Engineer: The target is a polyketide synthase from Mycobacteriales, possibly just one domain, and the binder is a nanobody.

Target sequence: MFKRRRAEGGRPPLTAAVLHGWLVEQIAERVNCSPADIDSAQPFENYGLDSRAAVQLSGKLEKLVEQRLSPAILFEYQTIDDLTVHLADRLQLSAR

Starting nanobody: QVQLQESGGGLVQAGGSLRLSCAKSGRSSSVNAMGWFRQAPGKEREFVAAINLSSGNTNYADSVKGRFTILRDKGMNTAYLQMNSLEPEDTAVYYCAAGRNVVRKESFYKFWGQGTQVTVSS

Modelled complex:
């Protein structure tokens, strides 16, 4: 059966690069800094994300990828890099 | 405004210990973490350790894990860096820094002390 891709109709498909950039922007907004200042290899906890914020972000991530995700996913994949690699593999996202 | 004052630096033989202190005065909503960076001659300043003042979450550079311990007092106005098993490579000026979180990047630390010299002789 075919894997659903988000394309056509004005929105580009979700890629690993788009997901990574989205996560960087989400963390940058929560800590009120430039996205350029985010180190995507550092754990979410180091940015001051508590459990409530991590669950809220997992909910936004569910909407972005249009799949159910564990509310604990940011505890399982504790960096932007690790989470991106996991979801890109699970969802078979192109790198671009 | 926030001001930071380091103390505790000095000369110590390899294998020895030192304890640095940093006293914070003043208040800012931008401060919920305190930490230490260090700069050896001719090198870029590098992250050493930081502690979240409210949660106690810590972050350590890999080069100091197991040897250095960062602590805070209950009043959240003083951070300490206990440095054990010191090596000549730990020789540097140590700067106290304060910011919102314990991220390793300098841009997250808005307030800085003037630095204290730590010299480890072999």
């Amino acid at each position: 059966m075919f894997k659903r891709r988000r394309a056509e109709g004005g929105r580009p498909p979700l890629t690993a690069a788009v997901l990574h950039g989205w996560l960087v922007e989400q963390i940058a907004e929560r800590v009120n800094c430039s996205p350029a200042d985010i180190d995507s290899a550092q754990p979410f906890e180091n940015y001051g994300l508590d459990s409530r914020a991590a669950v809220q972000l997992s909910g936004k991530l569910e909407k972005l990828v249009e799949q159910r995700l564990s509310p604990a996913i940011l505890f399982e994949y504790q960096t932007i890099d690790d989470l991106t690699v996991h979801l890109a593999d699970r969802l078979q996202l192109s790198a671009r | 405004q926030v001001q930071l004052q380091e103390s505790g630096g000095g000369l110590v033989q390899a294998g020895g210990s030192l304890r640095l202190s940093c006293a914070k005065s003043g208040r800012s909503s931008s401060v919920n973490a305190m930490g230490w960076f260090r700069q050896a001659p001719g090198k870029e300043r590098e992250f050493v350790a930081a502690i979240n003042l409210s949660s106690g979450n810590t972050n350590y550079a890999d080069s100091v894990k197991g040897r250095f311990t960062i602590l805070r007092d209950k009043g959240m106005n003083t951070a300490y860096l206990q440095m054990n098993s010191l090596e000549p490579e730990d020789t540097a000026v140590y700067y106290c820094a304060a910011g919102r979180n314990v991220v390793r990047k300098e841009s997250f630390y808005k307030f800085w002390g003037q630095g204290t010299q730590v010299t480890v002789s072999s």

Where is the site?

Analyst: It spans the target's helical Val31, Asp37, Glu45, Asn46 and Tyr47, and loop residues Asn32, Cys33, Asp39, Gln42, Pro43 and Gly48. Every structure and outcome here is predicted, not measured. Numbering is sequential along each chain, without an antibody scheme.

Engineer: What about changing the binder's valine 102 to isoleucine, in CDR3?

Analyst: The starting design has no reliable placement on the target, so its residues have no known contacts. The calculation disfavors this candidate, which also remains unplaced.

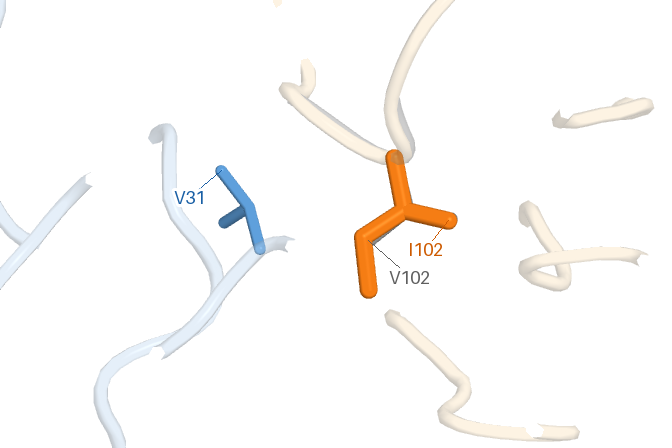
Valine 102 to isoleucine near target Val31, with old side chains gray, new ones orange and target residues blue. Dashes in these pictures mark polar contacts in a single prediction; a bond that most other predictions lack is treated as absent in the text.

Engineer: And asparagine 57 to glycine in CDR2, with valine 103 to isoleucine and phenylalanine 108 to glutamine in CDR3?

Analyst: The trio is disfavored against the start, with no dependable pose to explain why.

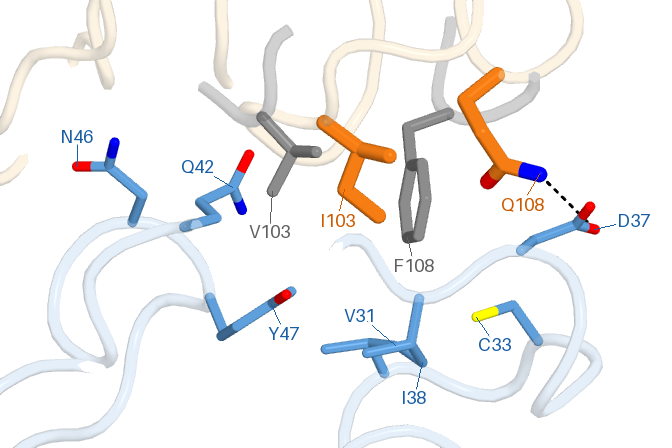
Valine 103 to isoleucine and phenylalanine 108 to glutamine, with target Val31, Cys33, Asp37 and Tyr47.

Engineer: Asparagine 59 to glutamine, in CDR2?

Analyst: This lengthens the amide side chain by one carbon. It is disfavored, and the placement stays uncertain.

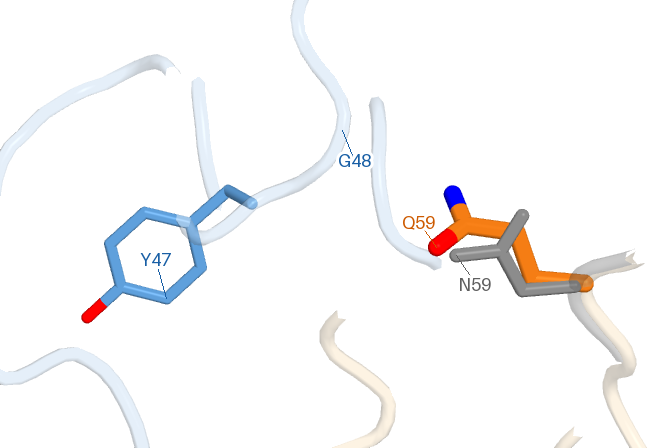
Asparagine 59 to glutamine, with target Tyr47 and Gly48.

Engineer: Asparagine 57 to glutamate?

Analyst: That adds a negative charge to CDR2. The calculation favors the start over it, and no trustworthy contacts emerge.

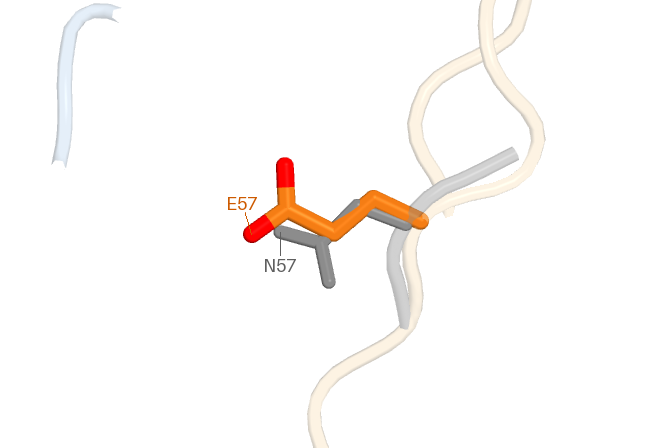
Asparagine 57 to glutamate, with no target residue close enough to draw.

Engineer: Within CDR3, asparagine 101 to tyrosine, arginine 104 to lysine and serine 107 to aspartate?

Analyst: Together they are disfavored, again without a settled pose.

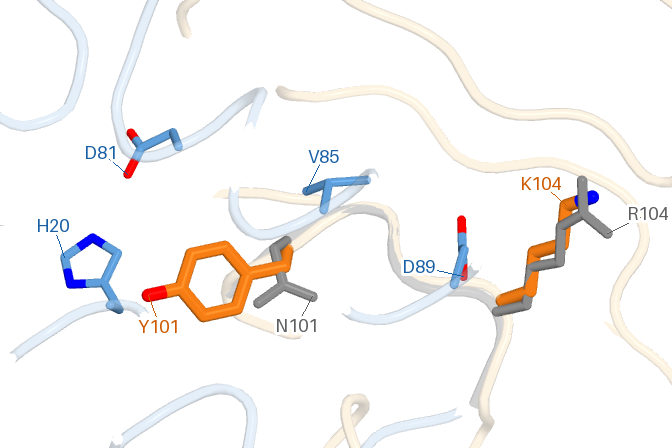
Asparagine 101 to tyrosine and arginine 104 to lysine, with target His20, Asp81, Val85 and Asp89.

Engineer: Asparagine 57 to aspartate, asparagine 59 to valine and phenylalanine 108 to arginine?

Analyst: The calculation disfavors this set, and leaves its placement too doubtful to interpret.

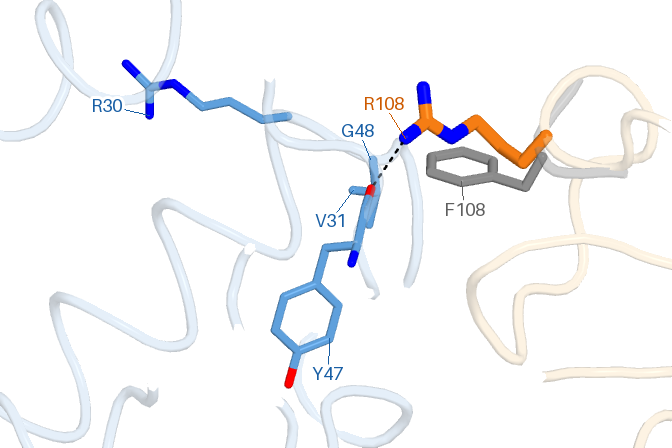
Phenylalanine 108 to arginine, with target Arg30, Val31, Tyr47 and Gly48.

Engineer: Arginine 100 to glutamate?

Analyst: This charge reversal in CDR3 is disfavored and yields no credible pose. The start remains the best design so far.

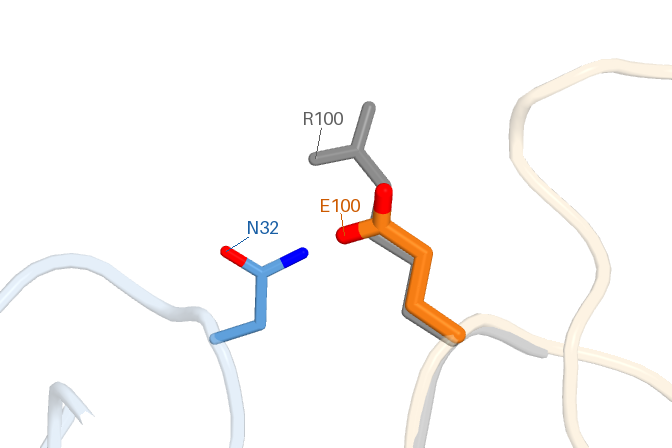
Arginine 100 to glutamate, with target Asn32.

Engineer: Asparagine 57 to serine, asparagine 101 to tyrosine and valine 102 to isoleucine?

Analyst: The calculation strongly favors this candidate, making it the best design so far, and a definite pose appears. Ser57 hydrogen-bonds to target Glu45. Tyr101 lies against target Val31, Tyr47 and Gly48, while Ile102 rests on target Asn46 and bonds to it backbone to backbone.

The aromatic ring plausibly covers a nonpolar patch while the small hydroxyl suits a polar edge. No substitution earns sole credit: Ile102 alone and Tyr101 in other company are both disfavored.

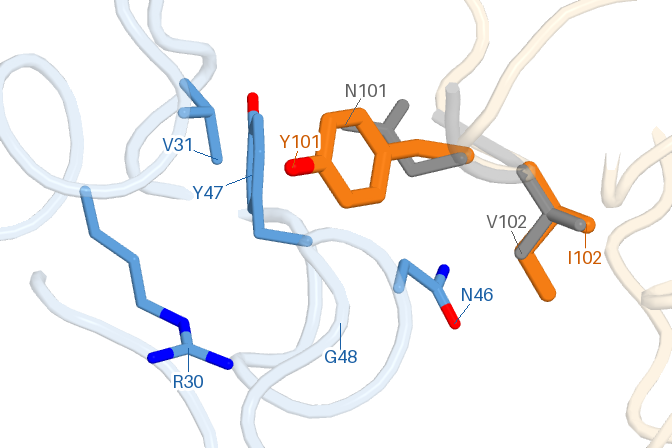
Asparagine 101 to tyrosine and valine 102 to isoleucine, with target Val31, Asn46, Tyr47 and Gly48.

Engineer: On that design, asparagine 59 to arginine, valine 103 to threonine and lysine 105 to arginine?

Analyst: Beforehand, Asn59 hydrogen-bonds to target Gln42, Val103 sits against target Asn46 and Tyr47, and Lys105 forms a salt bridge with target Asp37. The candidate is strongly disfavored and loses its reliable pose. Threonine may be too polar beside the tyrosine ring, or the arginines too bulky, but these effects cannot be separated.

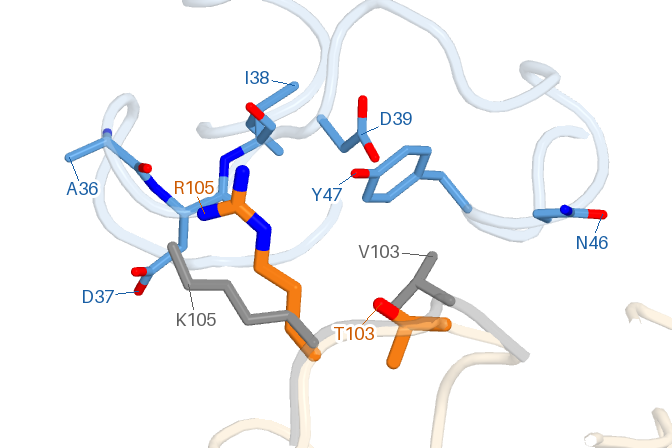
Lysine 105 to arginine and valine 103 to threonine, with target Asp37, Asp39, Asn46 and Tyr47.

Engineer: Valine 103 to isoleucine by itself?

Analyst: The valine touches target Asn46 and Tyr47. Its replacement is disfavored. Isoleucine meets the same residues, but neighboring Ile102 loses its backbone bond to Asn46. In this pose, the extra carbon may nudge the loop out of position.

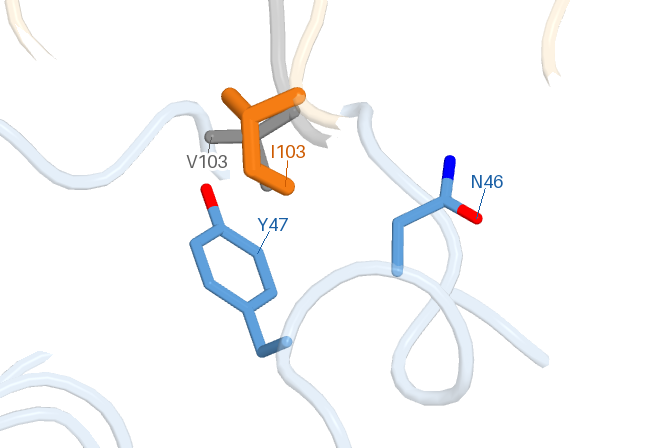
Valine 103 to isoleucine, with target Asn46 and Tyr47.

Engineer: Phenylalanine 108 to glutamine by itself?

Analyst: The ring lies against target Val31, Cys33 and Asp37. The calculation is indifferent to the swap, so it is not kept. Gln108 hydrogen-bonds to the backbone of target Asn32, and the pose shifts. Asn52 and Ser57 now bond to target Asn46, and Ser55 takes over target Glu45 from Ser57. Val103 leaves Asn46, and Arg104 leaves target Gln42. Gains and losses apparently cancel.

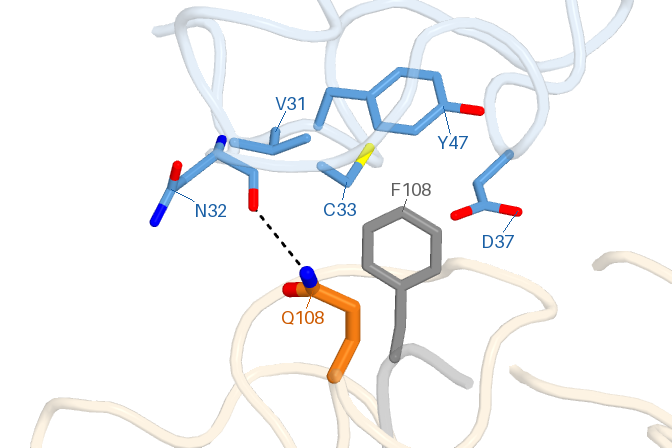
Phenylalanine 108 to glutamine, with target Val31, Asn32, Cys33 and Asp37.

Engineer: What about valine 103 to isoleucine and phenylalanine 108 to glutamine, plus tyrosine 109 to tryptophan?

Analyst: The valine and phenylalanine have the contacts just described, and Tyr109 has no consistent partner. This combination is favored and becomes the best design so far.

In a shifted pose, Ile103 nestles against target Val31, Cys33 and Tyr47. Gln108 only grazes the target, and Trp109 makes no lasting contact. Asn52 and Ser57 gain hydrogen bonds to target Asn46, and Asn52 another to the target's Glu45 backbone. Arg104 again leaves Gln42, and Lys105 loses its salt bridge. Isoleucine may be filling space the phenylalanine vacates, which would explain why neither substitution helps alone, though tryptophan could also contribute.

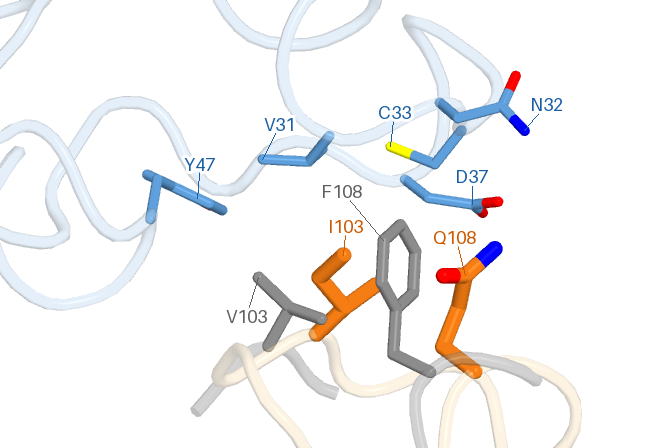
Valine 103 to isoleucine and phenylalanine 108 to glutamine, with target Val31, Asn32, Cys33 and Tyr47.

Engineer: From there, threonine 58 to glutamine, in CDR2?

Analyst: The threonine just brushes target Asn46. Glutamine is favored by the calculation and joins the best design so far. It has no persistent target contact, and Asn52 loses its bond to the Glu45 backbone, so the contacts do not explain the gain.

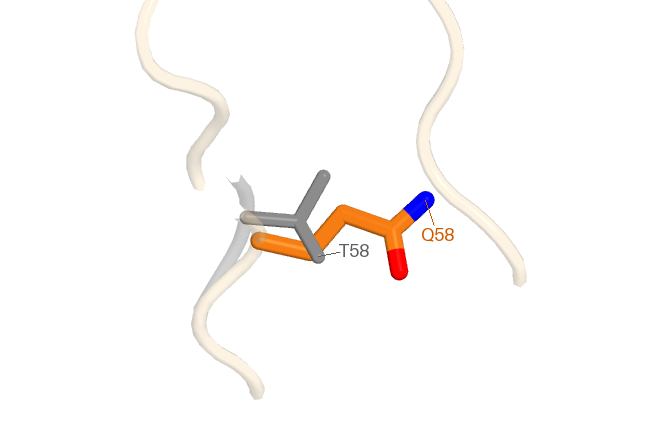
Threonine 58 to glutamine, with no target residue within drawing range.

Engineer: Serine 55 to aspartate?

Analyst: The serine hydrogen-bonds to target Glu45. The calculation strongly disfavors aspartate, and the pose becomes unreliable. The likely cause is losing a hydroxyl that donates to the glutamate, compounded by bringing two negative charges together.

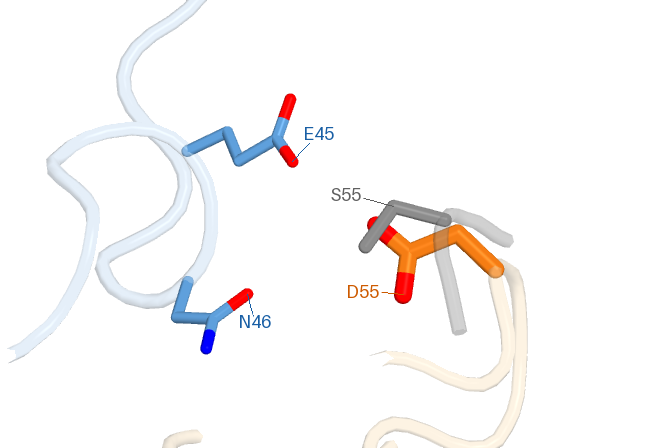
Serine 55 to aspartate, with target Glu45 and Asn46.

Engineer: The binder's own asparagine 32 to leucine in CDR1, with asparagine 52 to arginine and lysine 110 to aspartate?

Analyst: Of these, only Asn52 engages the target consistently, hydrogen-bonding to Asn46. The candidate is neither favored nor disfavored, and is set aside. Arg52 leans on Asn46 without that bond, while Leu32 and Asp110 find no regular partners. A new bond from the Gln58 backbone to Asn46, and Asn59 packing against target Gln42, may compensate.

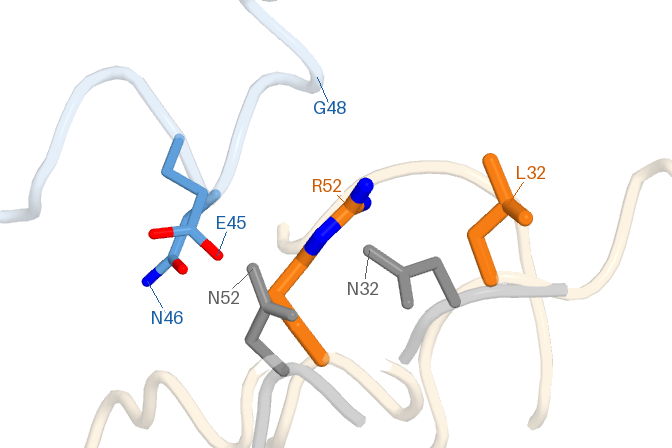
Binder asparagine 52 to arginine and asparagine 32 to leucine, with target Glu45, Asn46 and Gly48.

Engineer: Serine 55 to asparagine, serine 57 to aspartate and isoleucine 102 to proline?

Analyst: The serines bond to target Glu45 and Asn46 respectively. Ile102 lies against target Gln42 and Asn46, bonding to both through its backbone. The set is heavily disfavored, with no dependable pose left. Both hydroxyls are gone, an acid arrives near Glu45, and proline lacks a backbone NH; any of these could matter.

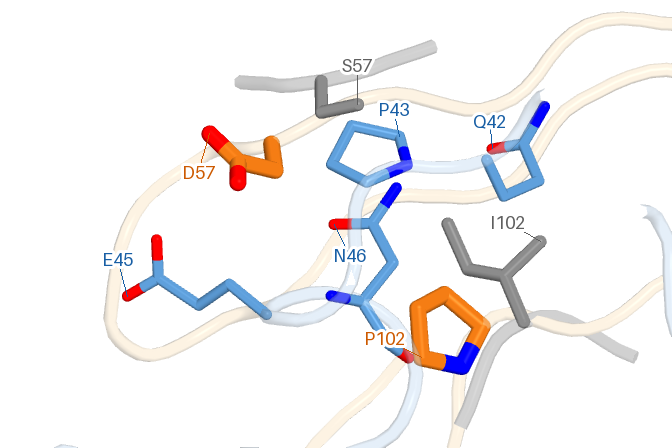
Isoleucine 102 to proline and serine 57 to aspartate, with target Gln42, Pro43, Glu45 and Asn46.

Engineer: Asparagine 52 to arginine, serine 55 to glycine and isoleucine 102 to leucine?

Analyst: The original residues hold target Asn46, Glu45 and Gln42 as before. The calculation strongly disfavors this candidate and cannot place it reliably. Arg52 is tolerated in another combination, so suspicion falls on the missing hydroxyl at 55 or leucine's different branching.

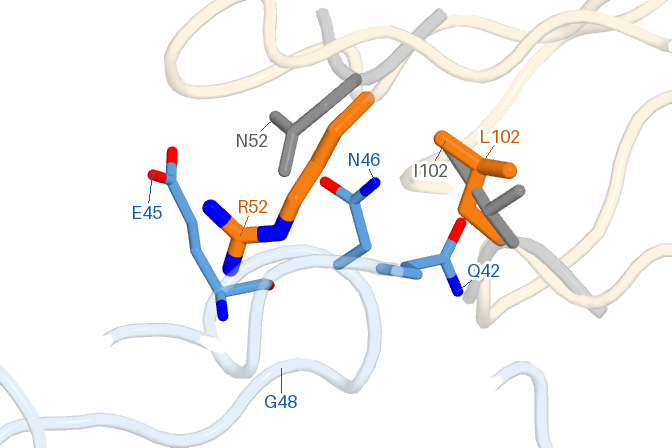
Isoleucine 102 to leucine and asparagine 52 to arginine, with target Gln42, Glu45, Asn46 and Gly48.

Engineer: Which design is best overall?

Analyst: The one carrying Ser57, Gln58, Tyr101, Ile102, Ile103, Gln108 and Trp109. It is strongly favored over the start, although its predicted interface is only moderately confident.

Final sequence: QVQLQESGGGLVQAGGSLRLSCAKSGRSSSVNAMGWFRQAPGKEREFVAAINLSSGSQNYADSVKGRFTILRDKGMNTAYLQMNSLEPEDTAVYYCAAGRYIIRKESQWKFWGQGTQVTVSS

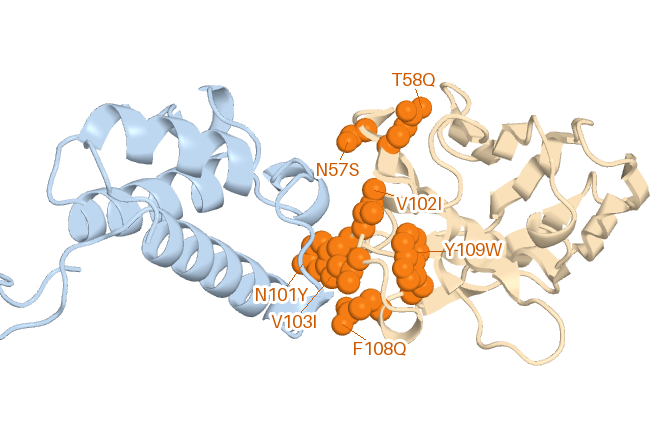
The final complex, with the target pale blue, the binder pale orange and side chains differing from the start as orange spheres.

Engineer: So what does this target want from a binder?

Analyst: The predictions favor nonpolar packing from CDR3 beside hydrogen bonds from CDR2. Aromatic Tyr101 and branched Ile103 cover the target patch around Val31 and Tyr47, with Ile103 favored only alongside Gln108 and Trp109. Ile102 supplies packing and backbone bonds to target Gln42 and Asn46, and Lys105 rests against target Asp37.

In CDR2, they favor small, neutral polar side chains: Ser55 for target Glu45, Asn52 and Ser57 for target Asn46, and Asn59 for target Asp39 and Gln42.

They argue most directly against aspartate at 55, and every candidate replacing that serine is strongly disfavored. Acids at 57, proline or leucine at 102, threonine at 103 and arginine at 59 or 105 also deserve caution, though that evidence comes from combined substitutions or uncertain poses.